The target is a bacterial YbaK/aminoacyl-tRNA synthetase-associated domain-containing protein.

Target sequence: MLGTTVTLYNTLDELGIDYTEVTHPAVTTMEAAQFVRTLIDGTPIKNLFLTNRKGNYYLVLMSEDRRADLKALAQIIGTGRLSFANADDLRRVLNLEPGSVTPLALINDADQQVEVLVDTALAGQRLLMHPNTNTKAMSPEYGDLLRFIGHTGHGYRFI

Starting minibinder sequence: RNYTEKELNAILDEIGKELEKEFLAVEQITDEYVQYVHLLAVEKYEFNKDDSDKLTDALMKVWDKVEDKKAAQ

The two are predicted to dock like this:
Amino acid sequence: MLGTTVTLYNTLDELGIDYTEVTHPAVTTMEAAQFVRTLIDGTPIKNLFLTNRKGNYYLVLMSEDRRADLKALAQIIGTGRLSFANADDLRRVLNLEPGSVTPLALINDADQQVEVLVDTALAGQRLLMHPNTNTKAMSPEYGDLLRFIGHTGHGYRFI
Amino acid sequence: RNYTEKELNAILDEIGKELEKEFLAVEQITDEYVQYVHLLAVEKYEFNKDDSDKLTDALMKVWDKVEDKKAAQ
Repeated sequence: MLGTTVTLYNTLDELGIDYTEVTHPAVTTMEAAQFVRTLIDGTPIKNLFLTNRKGNYYLVLMSEDRRADLKALAQIIGTGRLSFANADDLRRVLNLEPGSVTPLALINDADQQVEVLVDTALAGQRLLMHPNTNTKAMSPEYGDLLRFIGHTGHGYRFI
Repeated sequence: RNYTEKELNAILDEIGKELEKEFLAVEQITDEYVQYVHLLAVEKYEFNKDDSDKLTDALMKVWDKVEDKKAAQ
């Protein structure tokens, strides 16, 4: 995925998006995720890659302060039952491996298959996320993230 | 892969027990980790779509159970 990584950083530079970044061991447990948070400033966000029975995909970006309610999300979206997408979908649609779900991977969704939902509680913050790999973390600003999402051609709506 | 109902329930019970143990050991549970467990399990057991959806339900029920236990403290 070398070309994908170069494309991400080139796009961030092109958009003038400022961020800090750290490299860390692969995150495979909740304890490891907590350790990464001690290495870099930023508000952790939840990145949920969801699907319905029809094969539609949704990326939900939400505050850590609340648990996702998949039934409520399905009602907000206007779709049938939601479940977590599987690893094959993650690889095919976002070019990601398990453990690195991130809105920065929307650059890889050339067909804009993913609909994005953004929790309003994230506004005004520097947001901690993976730059398309589970061995790095970065913290762009909320407004810059929205500009990135728009640049990838994806629409988004607030929840 | 096709599992009988008994086989699927045994696998879901095993996954749920491991997740419950891990959740009880941490201060705050995250949807992202539940998603991670789901992603790995579907791949490991080669669950079809219906069984993958049942896994989602089972994991969320484990989370409910743990949250109830923590709230009682």

Every structure here is a model, and every statement about binding is a prediction drawn from it, not a measurement.

## Mutant 1: E32->T and E67->D

In the starting binder, E32 on helix 2 rests against target K46 and hydrogen-bonds to N47, while E67 on helix 3 only grazes target R67. With both substitutions, predicted binding is essentially unchanged, so the start remains the working design. T32 loses the hydrogen bonds, and D67 forms a salt bridge with target R67. Loss and gain may cancel, or neither may matter much.

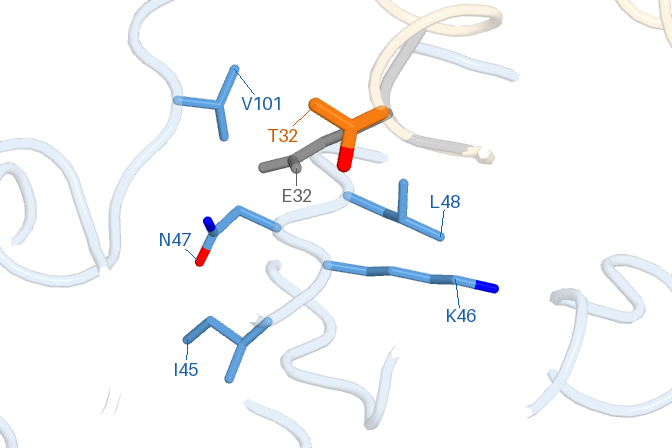
E32->T near target I45, K46 and N47, with the old side chain gray, the new one orange and target residues blue. Only one of the repeated predictions is pictured each time, with dashes for its possible hydrogen bonds; only those that persist from model to model count as bonds in the text.

## Mutant 2: H38->M and D53->L

Binder H38 lies against target F84. Binder D53 makes a salt bridge with target R53 and hydrogen bonds with R81 and S83. The calculation disfavors this pair, and it is dropped. M38 still touches target F84, and L53 reaches R81 and S83 without any polar bonds. A hydrophobic side chain may suit this polar patch poorly, though neither substitution is tested alone.

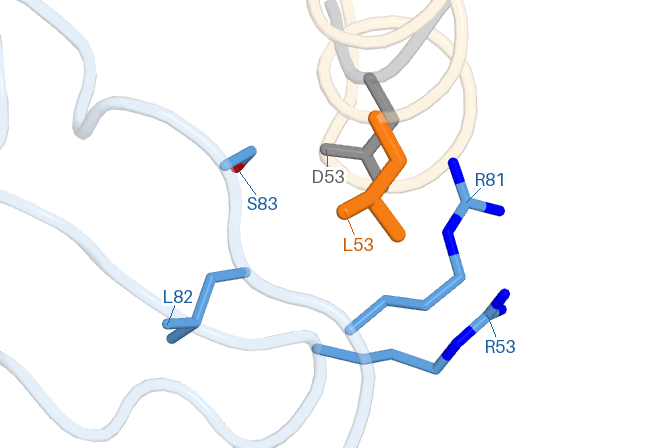
D53->L beside target R53, R81 and S83.

## Mutant 3: D31->Y

Binder D31, on helix 2, pairs with the charge of target K46, hydrogen-bonds to the A68 backbone and touches L48 and R67. The predicted effect is neutral, and aspartate stays. Tyrosine contacts target K46, N47, L48 and F84, so its added surface may offset the polar bonds lost here and at binder E32.

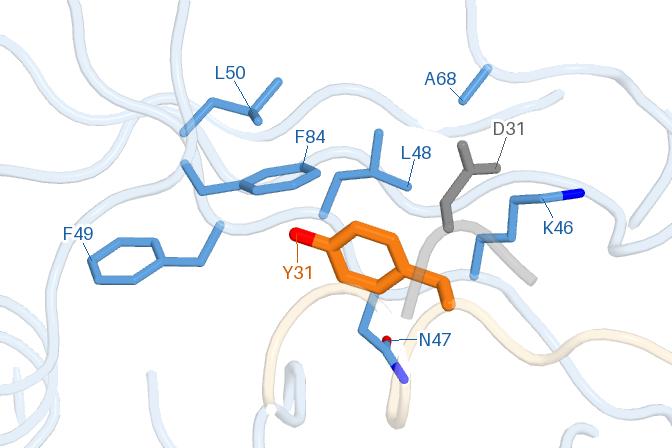
D31->Y among target K46, N47, L48, A68 and F84.

## Mutant 4: E43->G

Farther along helix 2, binder E43 forms a salt bridge with target R91 while sitting near the like-charged D88. Predicted binding is weaker, so glutamate is retained. Glycine makes no lasting target contact. The salt bridge probably outweighs the repulsion, and glycine's flexibility may also destabilize the helix.

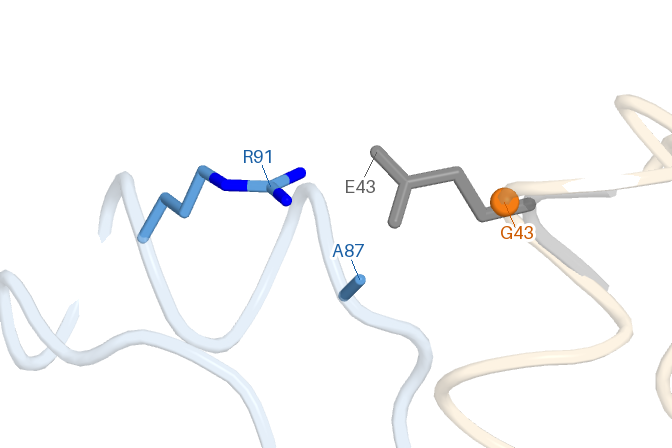
E43->G near target A87 and R91.

## Mutant 5: L39->M

Binder L39, on helix 2, sits against target N86, A87 and P98. Predicted binding is much stronger, and this mutant becomes the working design. Methionine keeps those contacts and also reaches target L90. Its longer, unbranched side chain probably fits the site better. Touching L90 cannot be the whole explanation, since leucine does so in mutant 1 without a net gain.

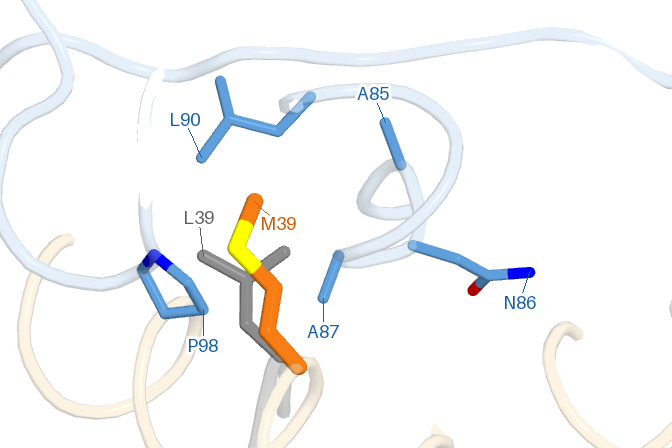
L39->M among target N86, A87, L90 and P98.

## Mutant 6: Q35->V and D53->Y

Binder Q35, on helix 2, hydrogen-bonds to the target backbone at N47 and F49 and touches L48 and F84. Binder D53 bonds to target R53 and S83. The calculation shows no real preference, and the working design stands. V35 keeps only the F84 contact, whereas Y53 hydrogen-bonds to the target backbone at N52 and R53 and lies along R81, L82 and S83. A gain at one position could be masking a loss at the other.

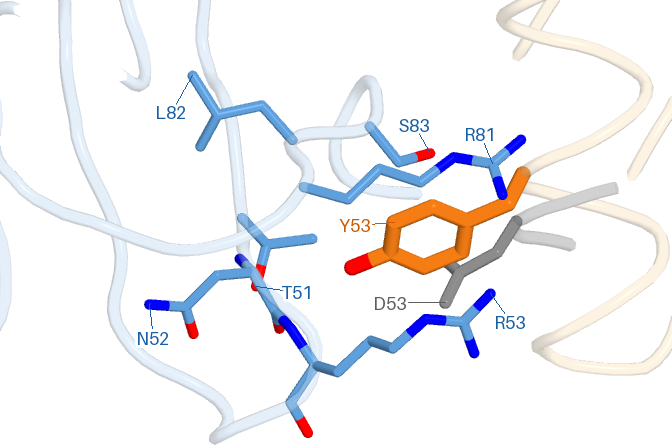
D53->Y near target N52, R53, R81, L82 and S83.

## Mutant 7: F23->L and D31->E

Binder F23, on helix 1, has no persistent target contact in the working design, while D31 bonds to target K46 and the A68 backbone. The predicted effect is positive, and both substitutions are carried forward. L23 settles against target M30, and E31 keeps both polar bonds. The hydrophobic contact or glutamate's longer reach could be responsible.

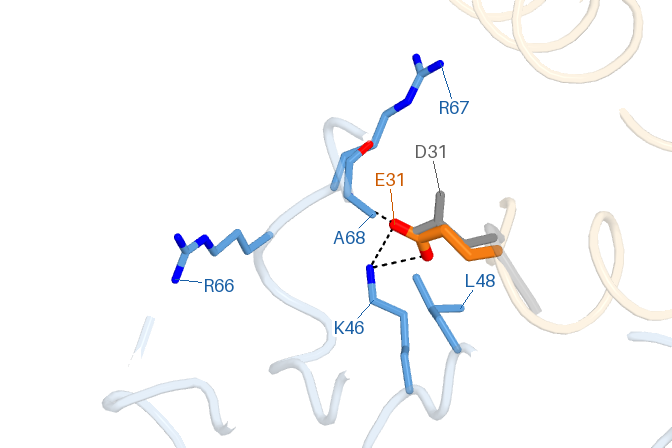
D31->E beside target K46, L48 and A68.

## Mutant 8: E32->S and Y36->F

On helix 2, binder E32 engages target K46 and N47, and Y36 covers target P98 and G99. Predicted binding hardly moves, and neither substitution is kept. S32 falls out of contact, F36 touches target T28 and P98, and binder E31 loses its polar bonds. New contacts from binder Q28 and T30 may compensate.

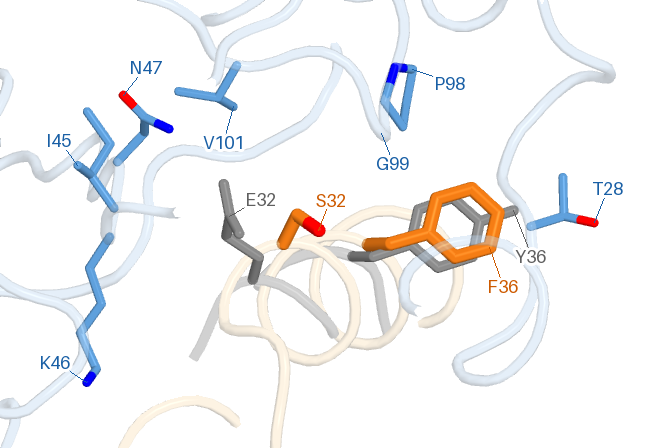
Y36->F and E32->S near target T28, K46, N47, P98 and G99.

## Mutant 9: Q35->N and T56->I

Binder Q35 bonds to the target backbone at N47 and F49. Binder T56, on helix 3, touches target S83 and F84 and bonds to the F84 backbone. This mutant is strongly disfavored by the calculation and discarded. The model gives no reliable placement, so new contacts cannot be read. Asparagine may be too short for glutamine's bonds, and isoleucine lacks threonine's hydroxyl, but their effects cannot be separated.

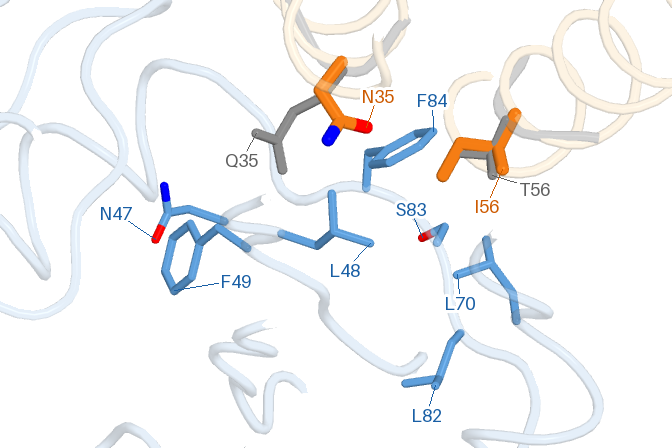
T56->I and Q35->N, laid onto the earlier design's pose, near target N47, F49, S83 and F84.

## Mutant 10: I29->L and Y33->I

Binder I29, in the loop before helix 2, brushes target M30, and binder Y33 rests against the same residue. The predicted effect is negligible, leaving the working design as it is. I33 preserves the M30 contact, while L29 has no stable partner. Position 33 therefore seems not to need an aromatic ring.

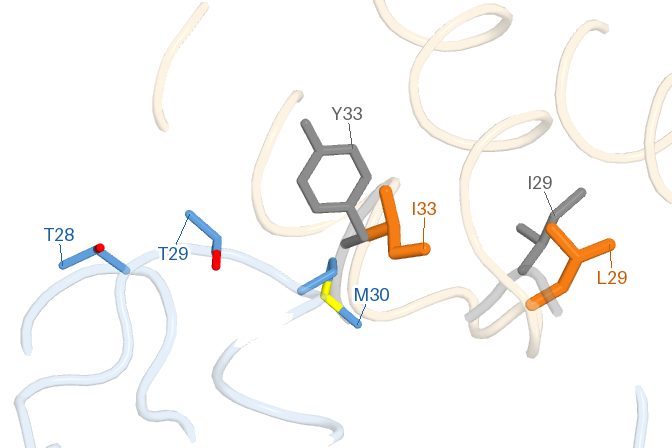
Y33->I and I29->L near target T28, T29 and M30.

## Mutant 11: V42->Q

Binder V42, on helix 2, leans on target N86. Predicted binding is about the same, and valine stays. Glutamine touches the same residue without adding a hydrogen bond of its own, which suggests that its amide has little to offer here.

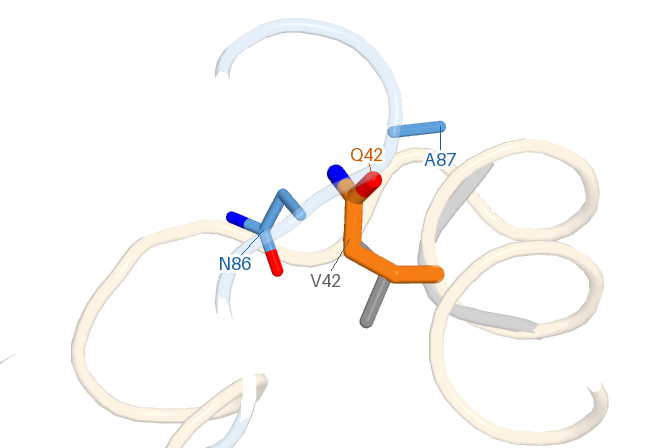
V42->Q beside target N86 and A87.

## Mutant 12: Q35->Y

Binder Q35 touches target F84 and bonds to the strand backbone at N47 and F49. The predicted effect is negative, so glutamine remains. Tyrosine bonds to the target backbone at F49 and A85 and reaches V101, but the N47 bond disappears, as do binder E31's bonds to target K46 and A68. The bulky ring may shift helix 2, costing more than its added contacts return.

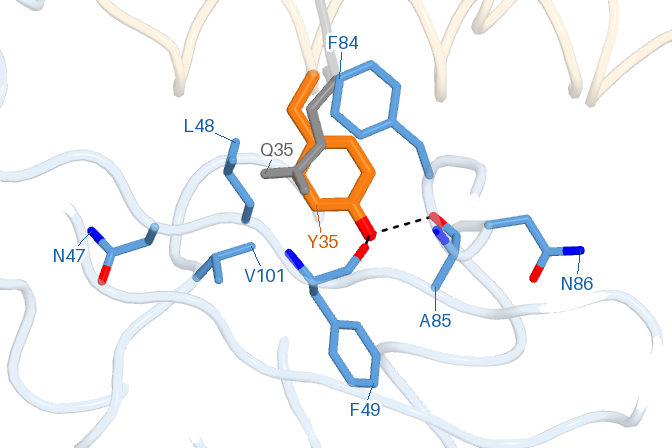
Q35->Y among target N47, F49, F84, A85 and V101.

## Mutant 13: E32->Y and K49->H

Binder E32 contacts target K46 and N47, while K49, on helix 3, only skims target T51, N52, R53 and S83. The calculation neither favors nor disfavors the pair, which is set aside. Y32 lies against target V27, A33 and G99 and bonds to the T29 backbone, and H49 touches target R53. Binder E31 loses its usual bonds but finds the target N47 backbone, so this looks like an even exchange.

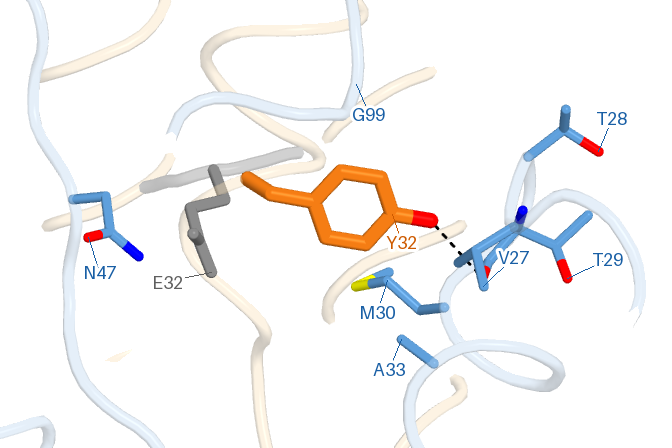
E32->Y near target V27, T29, A33, N47 and G99.

## Mutant 14: D57->Q and W63->F

On helix 3, binder D57 forms a salt bridge with target R81, and W63 lies against target R67. This pair is favored by the calculation and joins the working design. Q57 rests on target R81 and hydrogen-bonds to the L82 backbone, while F63 scarcely reaches R67. The backbone bond is a plausible contributor, though neither substitution is isolated.

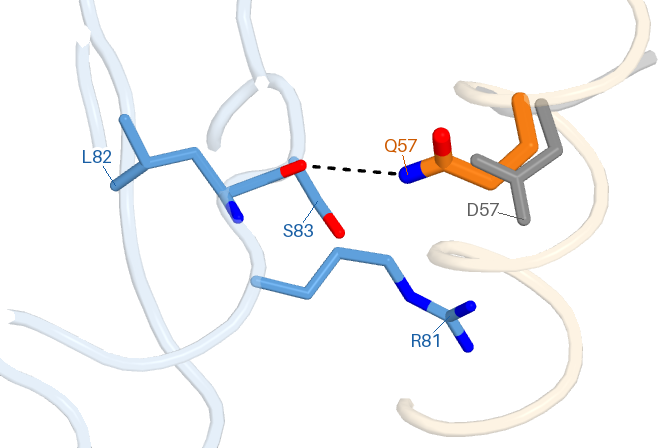
D57->Q beside target R81, L82 and S83.

## Mutant 15: T56->Q and Q57->D

Binder T56 bonds to the target backbone at F84, and Q57 does so at L82. Predicted binding holds level, and the working design is retained. D57 regains the salt bridge with target R81, while Q56 bonds to the backbone at both L82 and F84. Position 56 may be taking over the L82 bond, which would explain why reverting position 57 carries no apparent cost.

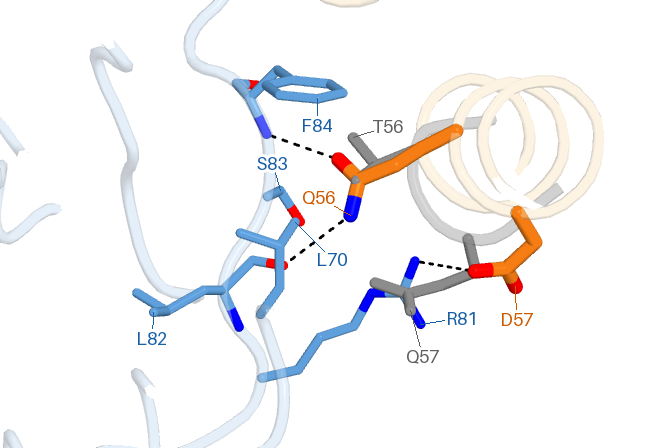
T56->Q and Q57->D near target R81, L82, S83 and F84.

## Mutant 16: E31->Y

Binder E31 touches target K46, L48 and A68, with a salt bridge to K46 and a hydrogen bond to the A68 backbone. Predicted binding is much weaker, and glutamate is kept. Tyrosine preserves all but the salt bridge, while binder E32 loses its hold on target K46 and N47. Similar losses are tolerated in mutant 3, so the contacts do not explain the size of this drop. A substitution's effect can depend on the surrounding sequence.

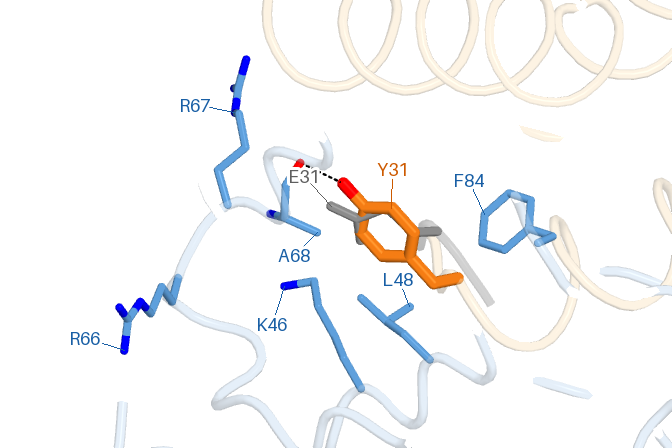
E31->Y beside target K46, L48 and A68.

## What the predictions favor

The best design is mutant 14, which carries F23->L, D31->E, L39->M, D57->Q and W63->F. Its predicted binding is much stronger than the start's, and its interface is modeled with confidence.

Final sequence: RNYTEKELNAILDEIGKELEKELLAVEQITEEYVQYVHMLAVEKYEFNKDDSDKLTQALMKVFDKVEDKKAAQ

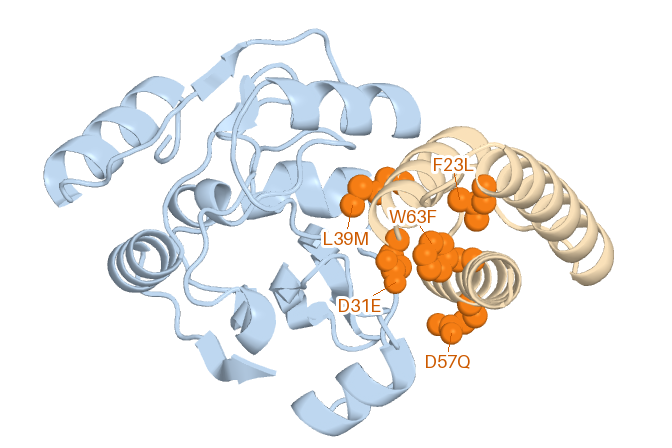
The final complex, with the target pale blue, the binder pale orange and side chains that differ from the start as orange spheres.

Binder helix 2 carries the core of the modeled interface. The clearest preference is for methionine at 39, a flexible hydrophobic side chain against target A87, L90 and P98. The predictions also favor glutamate at 31 and 43, facing target K46 and R91, and glutamine at 35, bonding to the target's strand backbone.

On binder helix 3, they appear to favor hydrogen-bonding side chains at 53, 56 and 57, along target R81 to F84, and on helix 1, leucine at 23 against target M30. These readings rest on paired substitutions, as does the apparent tolerance at binder positions 32, 33 and 36.

The calculation argues against glycine at binder position 43, tyrosine at 35 and, in the final sequence, tyrosine at 31. It also disfavors H38->M with D53->L and, especially, Q35->N with T56->I.